Design review: a three-helix minibinder against UPF0235 protein HOF85_09590

The only aromatic side chain at this site is a tyrosine near the target's C-terminus, next to an arginine in the same helix. Around them lie a proline-rich loop carrying one aspartate and a strand edge with an acidic residue and a glycine. The target is UPF0235 protein HOF85_09590 from an Acidiferrobacteraceae bacterium, and the binder is a minibinder of 86 residues. Every structure and every ranking here was computed; no binding was measured.

Target sequence: MAEDLWLQAETDGSISLRVRVIPRSRQAGFGPVRTGRLVVRITRPPVDGKANQELLKTLASALGCKRAQLSIVQGVTTRDKTVRVATPPADLPVTAGALARYLGL
Starting design: SFEAMLQALYLRAVRRTVESSQRLRRAYEEGRLSEEEVRRLQRRLDFASDRFIRRLRRLRRRHDGGGGEAEEAEEAEEEAEEEEEQ

Structure prediction before any mutation:
Amino acid sequence: MAEDLWLQAETDGSISLRVRVIPRSRQAGFGPVRTGRLVVRITRPPVDGKANQELLKTLASALGCKRAQLSIVQGVTTRDKTVRVATPPADLPVTAGALARYLGL
Amino acid sequence: SFEAMLQALYLRAVRRTVESSQRLRRAYEEGRLSEEEVRRLQRRLDFASDRFIRRLRRLRRRHDGGGGEAEEAEEAEEEAEEEEEQ
Repeated sequence: MAEDLWLQAETDGSISLRVRVIPRSRQAGFGPVRTGRLVVRITRPPVDGKANQELLKTLASALGCKRAQLSIVQGVTTRDKTVRVATPPADLPVTAGALARYLGL
Repeated sequence: SFEAMLQALYLRAVRRTVESSQRLRRAYEEGRLSEEEVRRLQRRLDFASDRFIRRLRRLRRRHDGGGGEAEEAEEAEEEAEEEEEQ
């Protein structure tokens, strides 16, 4: 149950992703899911919004979305964030297990 | 338009999936289902949702006019998978 909390789909078609950001990594990437959050590794430091910008770019690319569709709705200044995807593509899976497979986890 | 139709089908599937997942969670919280039962039912819901999304991908490809032979092969494979699930 807790391991599936990282994805919440809404009836309006949007989704929310609970993530744990690890900055200053050698390579950007995803996983694992831990404590109800998807780990997202990014390369930029957590300075001047650079980490947040890379996070959204990394998610947008992986999900097939435009950056403008993504926003950080919780945790703007912390490592544990919630990212909202307003209008995911019509072929994006909306359950945690299916989305994990889509992301290669 | 085709894109509007595709989006409407997607939203309907998403609503159904979300509402079904919410009902399962409520049943667990209210003690009507065990954790094992919720996990089993959620897996079935996940499978149905993924299958529907794959059908939407196929519909988009057919509309774009690309890969008629590939689409026919994919339809045959999907039909075989559905028979195995019975």

The starting design had no trustworthy placement on the target, so its contacts could not be stated. It was the first working design.

The first mutant was L6M/R57N/R60F. L6 sat on the binder's first helix, R57 and R60 on its second, and none had an established contact. It seemed that L6M/R57N/R60F, placed in the working design, was unfavorable to predicted binding, so the start was kept. No reliable pose emerged either. Two positive charges were lost, which may have mattered near an acidic target residue, but the contacts cannot show it.

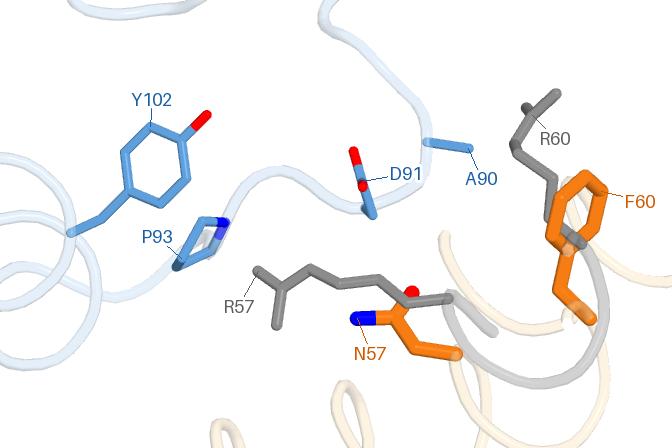
R57N and R60F near target residues A90, D91, P93 and Y102, with old side chains gray, new ones orange and the target blue. Here and below, any dashes link polar atoms that lie close in one sampled model; only those that persist from model to model count as bonds in the text.

The next mutant, L6V/E35I, shortened a leucine on the first helix and replaced an acid on the second with a greasy side chain. Neither old residue had a known partner. The L6V/E35I mutant was assessed against the target, and its predicted binding was weaker than that of the working design, which stayed the start. With no dependable pose before or after, the contacts offer no explanation.

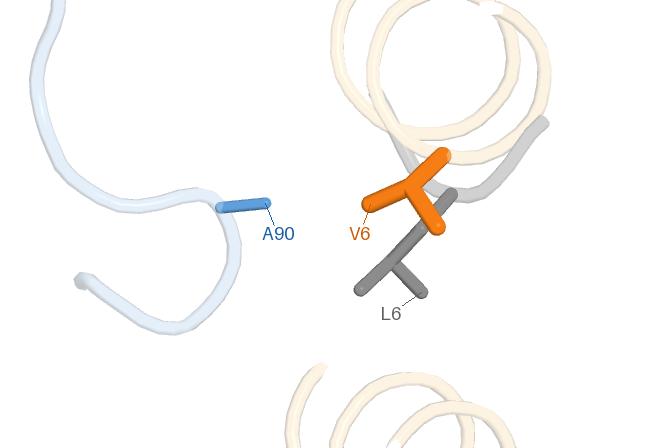
L6V near target residue A90.

R15E/V18I/E19D changed three first-helix positions: a positive charge became negative, a valine gained bulk and an acid was shortened. No contacts were established for the old residues. For R15E/V18I/E19D, predicted affinity relative to the working design was lower, and the start was retained. The new pose was also unreliable. The charge reversal at R15 was the most drastic change, but its share of the loss is unknown.

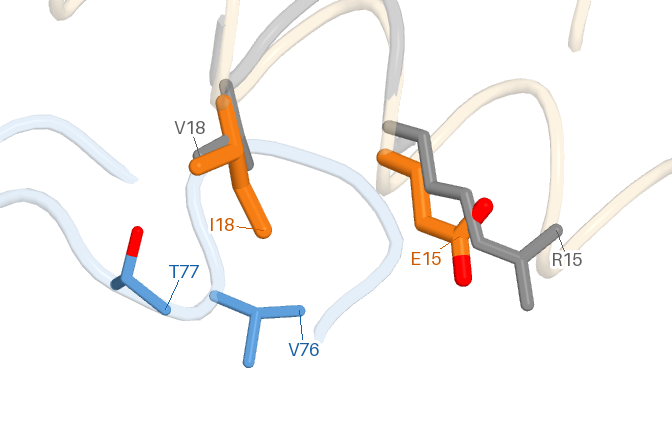
V18I and R15E near target residues V76 and T77, with the old binder laid onto the new pose.

V14H/E19N/R57Y put a polar ring in place of V14, removed the charge of E19 and exchanged R57, on the second helix, for an aromatic. Again the old contacts were undefined. It seemed that V14H/E19N/R57Y was unfavorable to predicted binding, and the start remained the working design. The model gave no firm placement, so the contacts do not explain the drop.

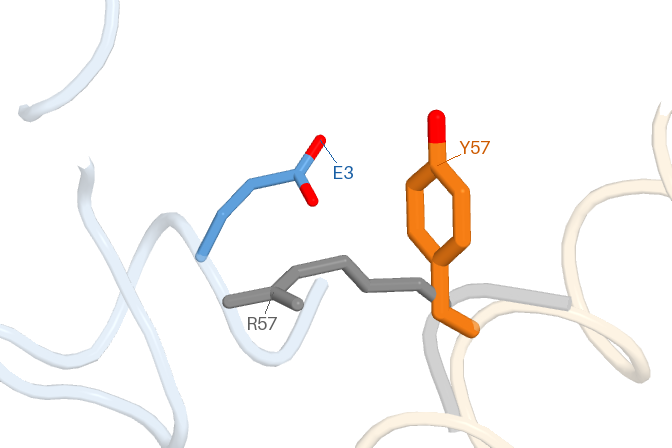
R57Y near target residue E3, with the old binder laid onto the new pose.

R15N/D46N neutralized one basic residue on the first helix and one acidic residue on the second, neither with a settled partner. The R15N/D46N mutant was then compared with the working design, and its predicted binding was weaker; the start was kept. No trustworthy pose appeared. Loss of charge is a possible reason, though the two substitutions cannot be separated.

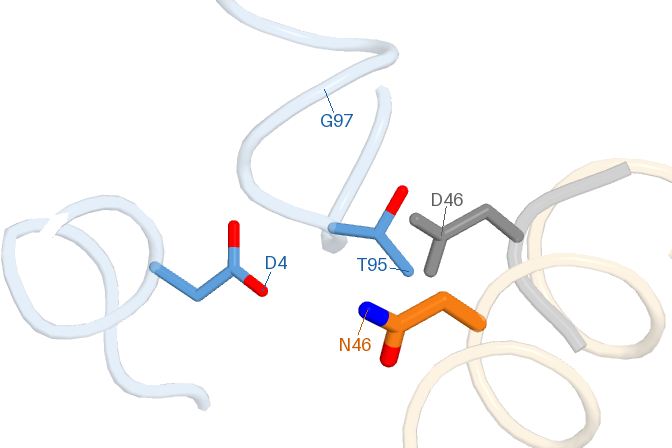
D46N near target residues D4, T95 and G97.

E19L/E83A replaced two acids, one on the first helix and one on the third, with uncharged side chains. Neither glutamate had a defined contact. For E19L/E83A, predicted affinity relative to the working design was higher, and the mutant became the working design. The complex now had a usable pose, with L19 resting against the target's T11, while A83 had no lasting contact. Leucine's larger nonpolar surface may have helped at T11, but the gain belongs to the pair.

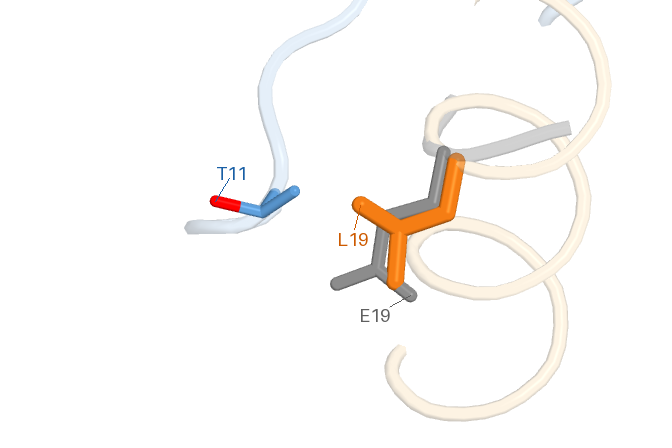
E19L near target residue T11.

V18F/V38D/L56F began from that design. V18, on the first helix, lay against the target's A9, E10 and T11. On the second helix, V38 made slight contact with M1 and L56 with A90. It seemed that V18F/V38D/L56F was strongly unfavorable to predicted binding, so E19L/E83A was kept. The dependable pose was lost. The larger rings may not have fitted, and V38D put a charge where a nonpolar residue had been.

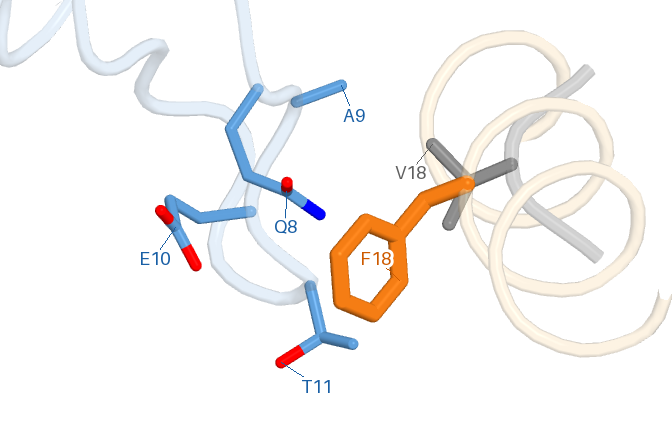
V18F near target residues Q8, A9, E10 and T11.

Y10Q/V18P/I53F touched three contacting positions. Y10 lay against P88, A90 and V94 of the target and hydrogen-bonded to the backbone of L92; V18 covered A9, E10 and T11; I53, on the second helix, met D91, L92 and P93. The Y10Q/V18P/I53F mutant was predicted to bind much more weakly than the working design, which was unchanged. No reliable contacts remained. Proline disfavors the interior of a helix, so V18P probably contributed, but the other two changes could have as well.

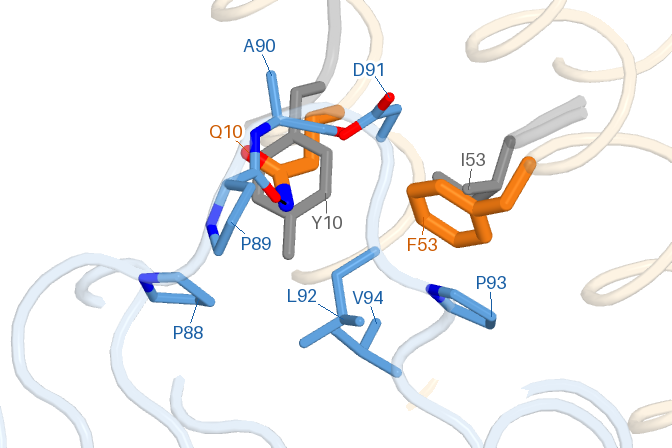
Y10Q and I53F near target residues P88, P89, A90, D91, L92, P93 and V94.

L6V/R39V/D46P altered L6, which touched the target's A90, and two second-helix residues: R39, without a steady contact, and D46, which lay against T95. For L6V/R39V/D46P, predicted affinity relative to the working design was far lower, and E19L/E83A stayed in place. The pose was no longer dependable. Proline within the second helix is a likely cause, though not an isolated one.

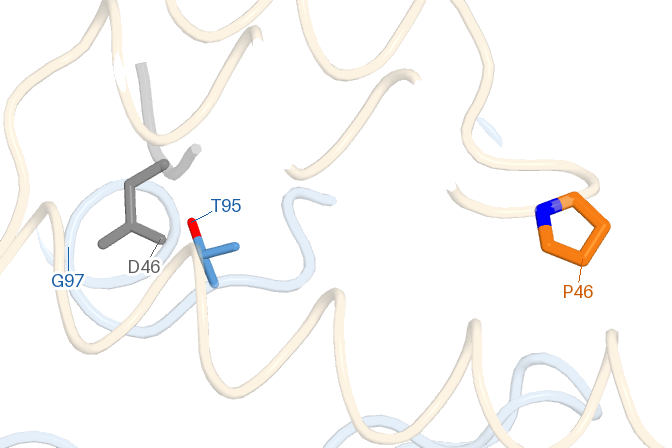
D46P near target residues T95 and G97, with the variant laid onto the earlier design's pose.

R15T/T17M concerned two first-helix neighbors: R15, in contact with the target's T11, and T17, in contact with V94. It seemed that R15T/T17M was very unfavorable to predicted binding, and the working design did not change. Neither new side chain had a reliable placement. Threonine is shorter than arginine and uncharged, which may have cost the contact at T11; the effect of the larger M17 cannot be told apart.

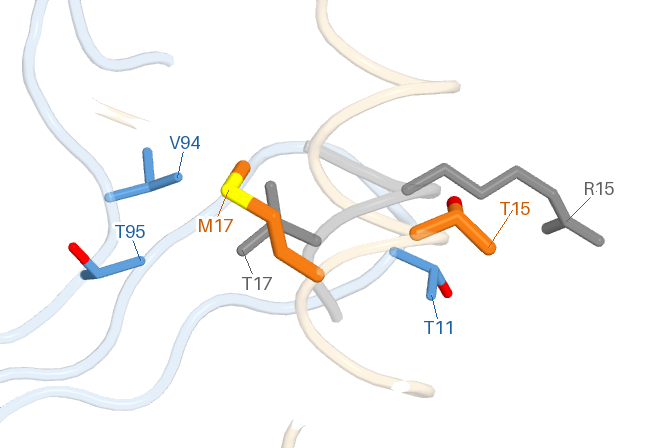
T17M and R15T near target residues T11, V94 and T95.

Y10F/T17S made two small changes on the same helix. Y10 still lay against P88, A90 and V94 and hydrogen-bonded to the backbone of L92, while T17 touched V94. The Y10F/T17S mutant was predicted to bind far more weakly than the working design, which was retained. The confident pose disappeared. Phenylalanine keeps the ring but lacks the hydroxyl, so it could not have made tyrosine's hydrogen bond; T17S may also have played a part.

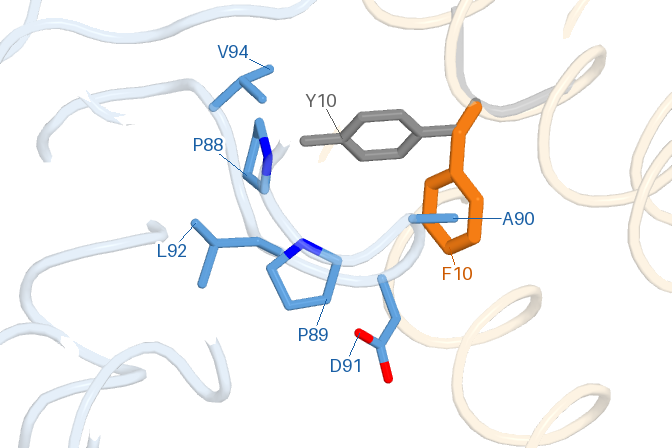
Y10F near target residues P88, P89, A90, D91, L92 and V94, with the variant laid onto the earlier design's pose.

Q22E/I53A/E71D changed one position on each helix. I53 lay against D91, L92 and P93 of the target; Q22 and E71 had no steady contact. For Q22E/I53A/E71D, predicted affinity relative to the working design was far higher, and all three substitutions were carried forward. A53 kept D91 and P93 but not L92. Elsewhere, Y10's hydrogen bond moved from the backbone of L92 to that of G13, which it now also touched, and R15 gained one to the backbone of T11. The smaller alanine may have allowed this resettling, though the credit is shared.

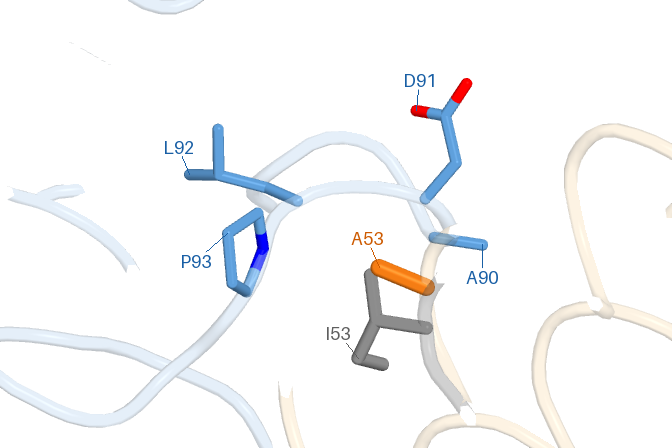
I53A near target residues A90, D91, L92 and P93.

R15Q/D46N neutralized two contacting residues. R15 touched T11 and hydrogen-bonded to its backbone; D46 hydrogen-bonded to T95 and touched G97. It seemed that R15Q/D46N was unfavorable to predicted binding, and the previous design was kept. Yet Q15 and N46 preserved all of those contacts, and the binder's S49 gained one with T95. The contacts therefore do not explain the loss; the missing charges are one possibility.

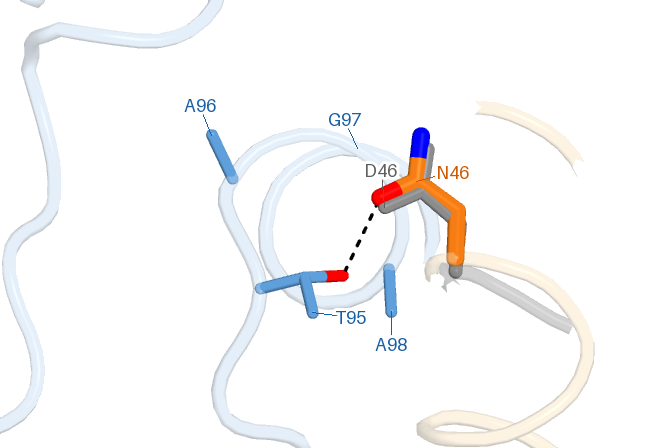
D46N near target residues T95, A96, G97 and A98.

Y10R/V38A/A53L changed Y10, which touched G13, P88, A90 and V94 and hydrogen-bonded to the backbone of G13; V38, only lightly in contact with M1; and A53, against D91 and P93. The Y10R/V38A/A53L mutant was predicted to bind much more weakly than the working design, which stood. Its pose could not be trusted. Arginine replaced an aromatic ring with a charged, flexible chain, a plausible but unseparated cause.

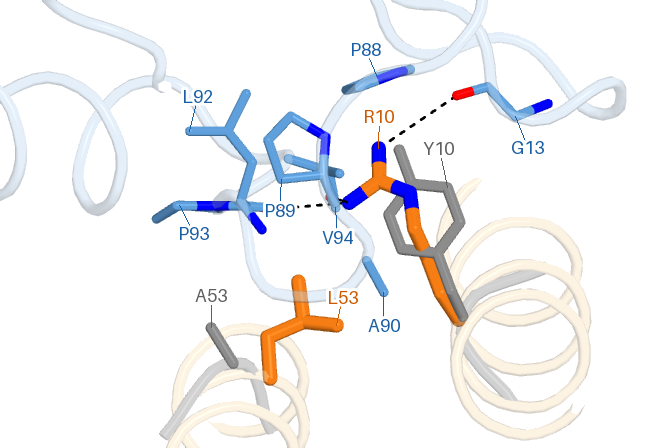
Y10R and A53L near target residues G13, P88, P89, A90, L92, P93 and V94.

R15L/A53F changed the arginine bonded to the backbone of T11 and the alanine against D91 and P93. For R15L/A53F, predicted affinity relative to the working design was far lower, so nothing was carried forward. No dependable contacts were left. Leucine's side chain can neither hydrogen-bond nor carry a charge, and phenylalanine is much larger than alanine; either could have contributed.

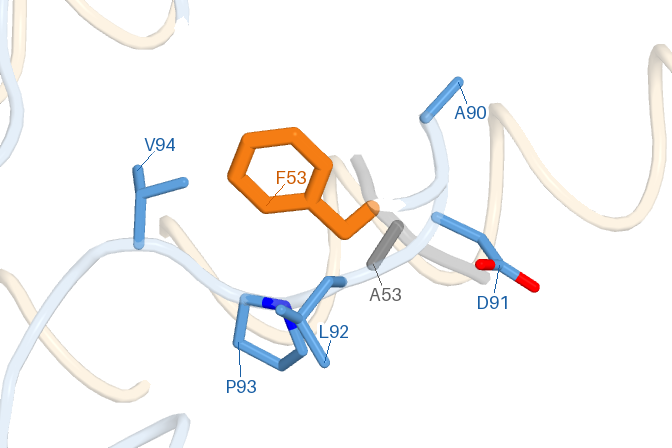
A53F near target residues A90, D91, L92, P93 and V94.

R15Y/L56W put aromatics at R15, with the same contacts at T11, and at L56, which lay against A90 and D91. It seemed that R15Y/L56W was highly unfavorable to predicted binding, and the working design was left alone. The firm pose was lost. Tyrosine lacks arginine's positive charge, and tryptophan is bulkier than leucine, but the pair leaves their shares unresolved.

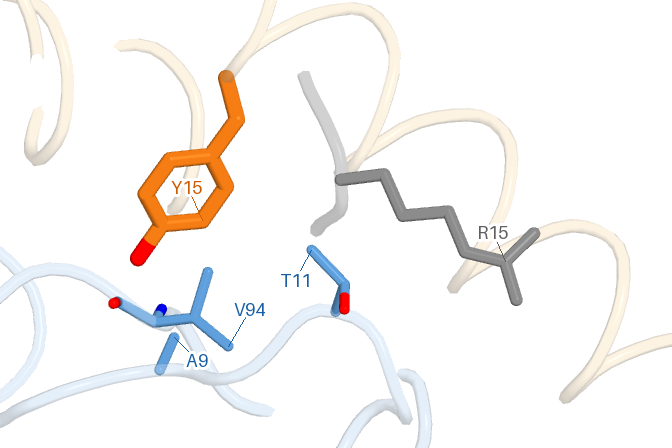
R15Y near target residues A9, T11 and V94, with the variant laid onto the earlier design's pose.

A8E/F47R introduced two charges: one on the first helix at A8, which had no steady contact, and one on the second at F47, which lay against the target's R101. The A8E/F47R mutant was predicted to bind more strongly than the working design and replaced it. Neither E8 nor R47 held a lasting contact, although S49 now touched T95. The lost contact at R101 does not explain the gain; fewer exposed nonpolar side chains may have helped.

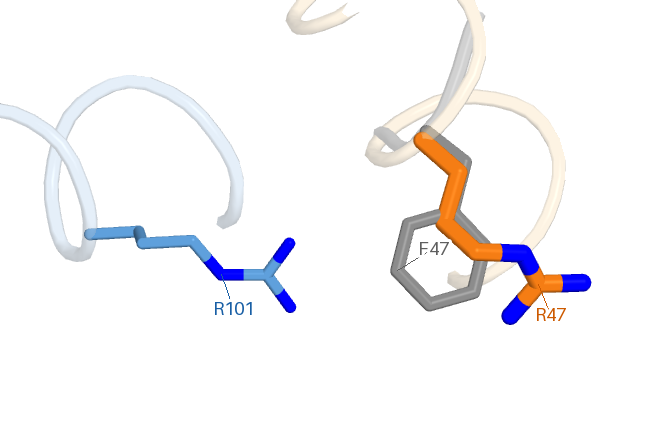
F47R near target residue R101.

L11V/V18L redistributed nonpolar bulk along the first helix. L11 grazed T11, D12 and G13, and V18 lay against A9, E10 and T11. For L11V/V18L, predicted affinity relative to the working design was far lower, and A8E/F47R remained in place. Both new side chains kept their predecessors' contacts, but Y10 lost its hydrogen bond to the backbone of G13 and V38 its contact with M1. The altered bulk may have shifted the helix slightly.

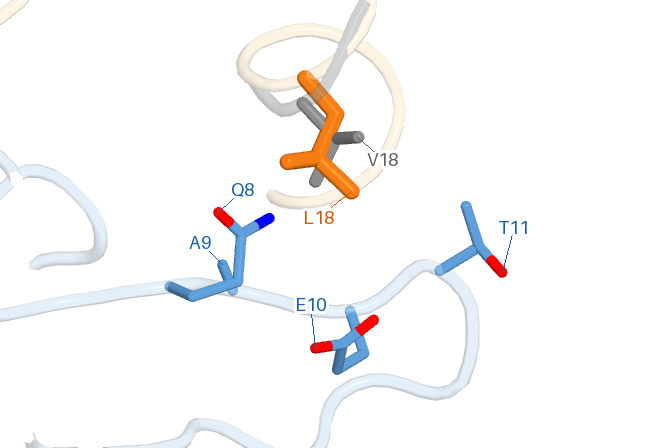
V18L near target residues Q8, A9, E10 and T11.

E8M/D46N/A53I changed E8, without a steady contact; D46, hydrogen-bonded to T95 and touching G97; and A53, against P93. It seemed that E8M/D46N/A53I was very unfavorable to predicted binding, and the working design was kept. N46 touched T95 without the hydrogen bond, and I53 met D91 instead of P93. Y10's hydrogen bond returned to the backbone of L92, and R15 lost its bond to the backbone of T11. L6 and L19 gained contacts with A90 and T11, evidently without compensating. Isoleucine's extra bulk may have displaced the helix, but D46N and E8M changed too.

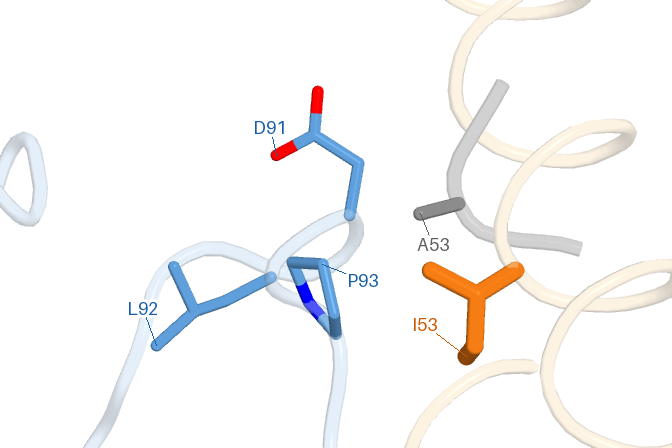
A53I near target residues D91, L92 and P93.

The best design overall was therefore the one reached with A8E/F47R, which also carried E19L, E83A, Q22E, I53A and E71D. It ranked far above the start, with a confident predicted interface.

Best design: SFEAMLQELYLRAVRRTVLSSERLRRAYEEGRLSEEEVRRLQRRLDRASDRFARRLRRLRRRHDGGGGEADEAEEAEEEAEEAEEQ

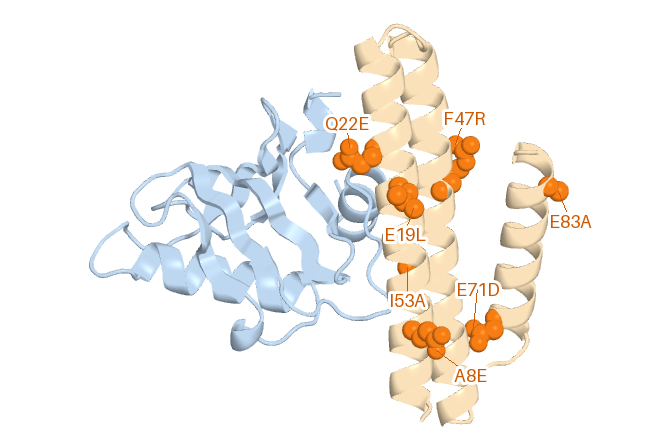
The whole complex, with the target pale blue, the binder pale orange and the side chains that differ from the start as orange spheres.

The predictions favor a binder that presents two helices to this target. On the first, Y10 should stay a tyrosine, its ring against G13, A90 and V94 and its side chain hydrogen-bonded to the backbone of G13; Q, F and R all came with large predicted losses. R15 should stay a long, positively charged side chain at T11, since E, N, T, Q, L and Y all accompanied losses. V18 suits the A9, E10 and T11 surface as a valine; I, F, P and L fared worse in their combinations. V14 and T17 complete this face against V94, and the changes tried there did not help.

On the second helix, position 53 favors a small side chain beside P93: the gain came with alanine, and L, F and I each accompanied a large loss. D46 should keep its acid for T95 and G97, as N and P came only with losses. S49 bonds to the backbone of V94, Q42 touches D4, and V38 offers M1 a nonpolar partner. L56 suits A90 and D91 better than the larger aromatics tried. R57 pairs its positive charge with the negative D91 and also reaches Y102; its N and Y replacements were tried only before a reliable pose existed.

What to avoid, on these predictions, is proline inside the contacting helices, added bulk at positions 18, 53 and 56, and loss of charge at R15 or D46. Away from the close contacts, charged residues at positions 8 and 47 were compatible with a better ranking. Every mutant combined substitutions, so these are preferences for single positions inferred from groups, and testing them one at a time would sharpen them.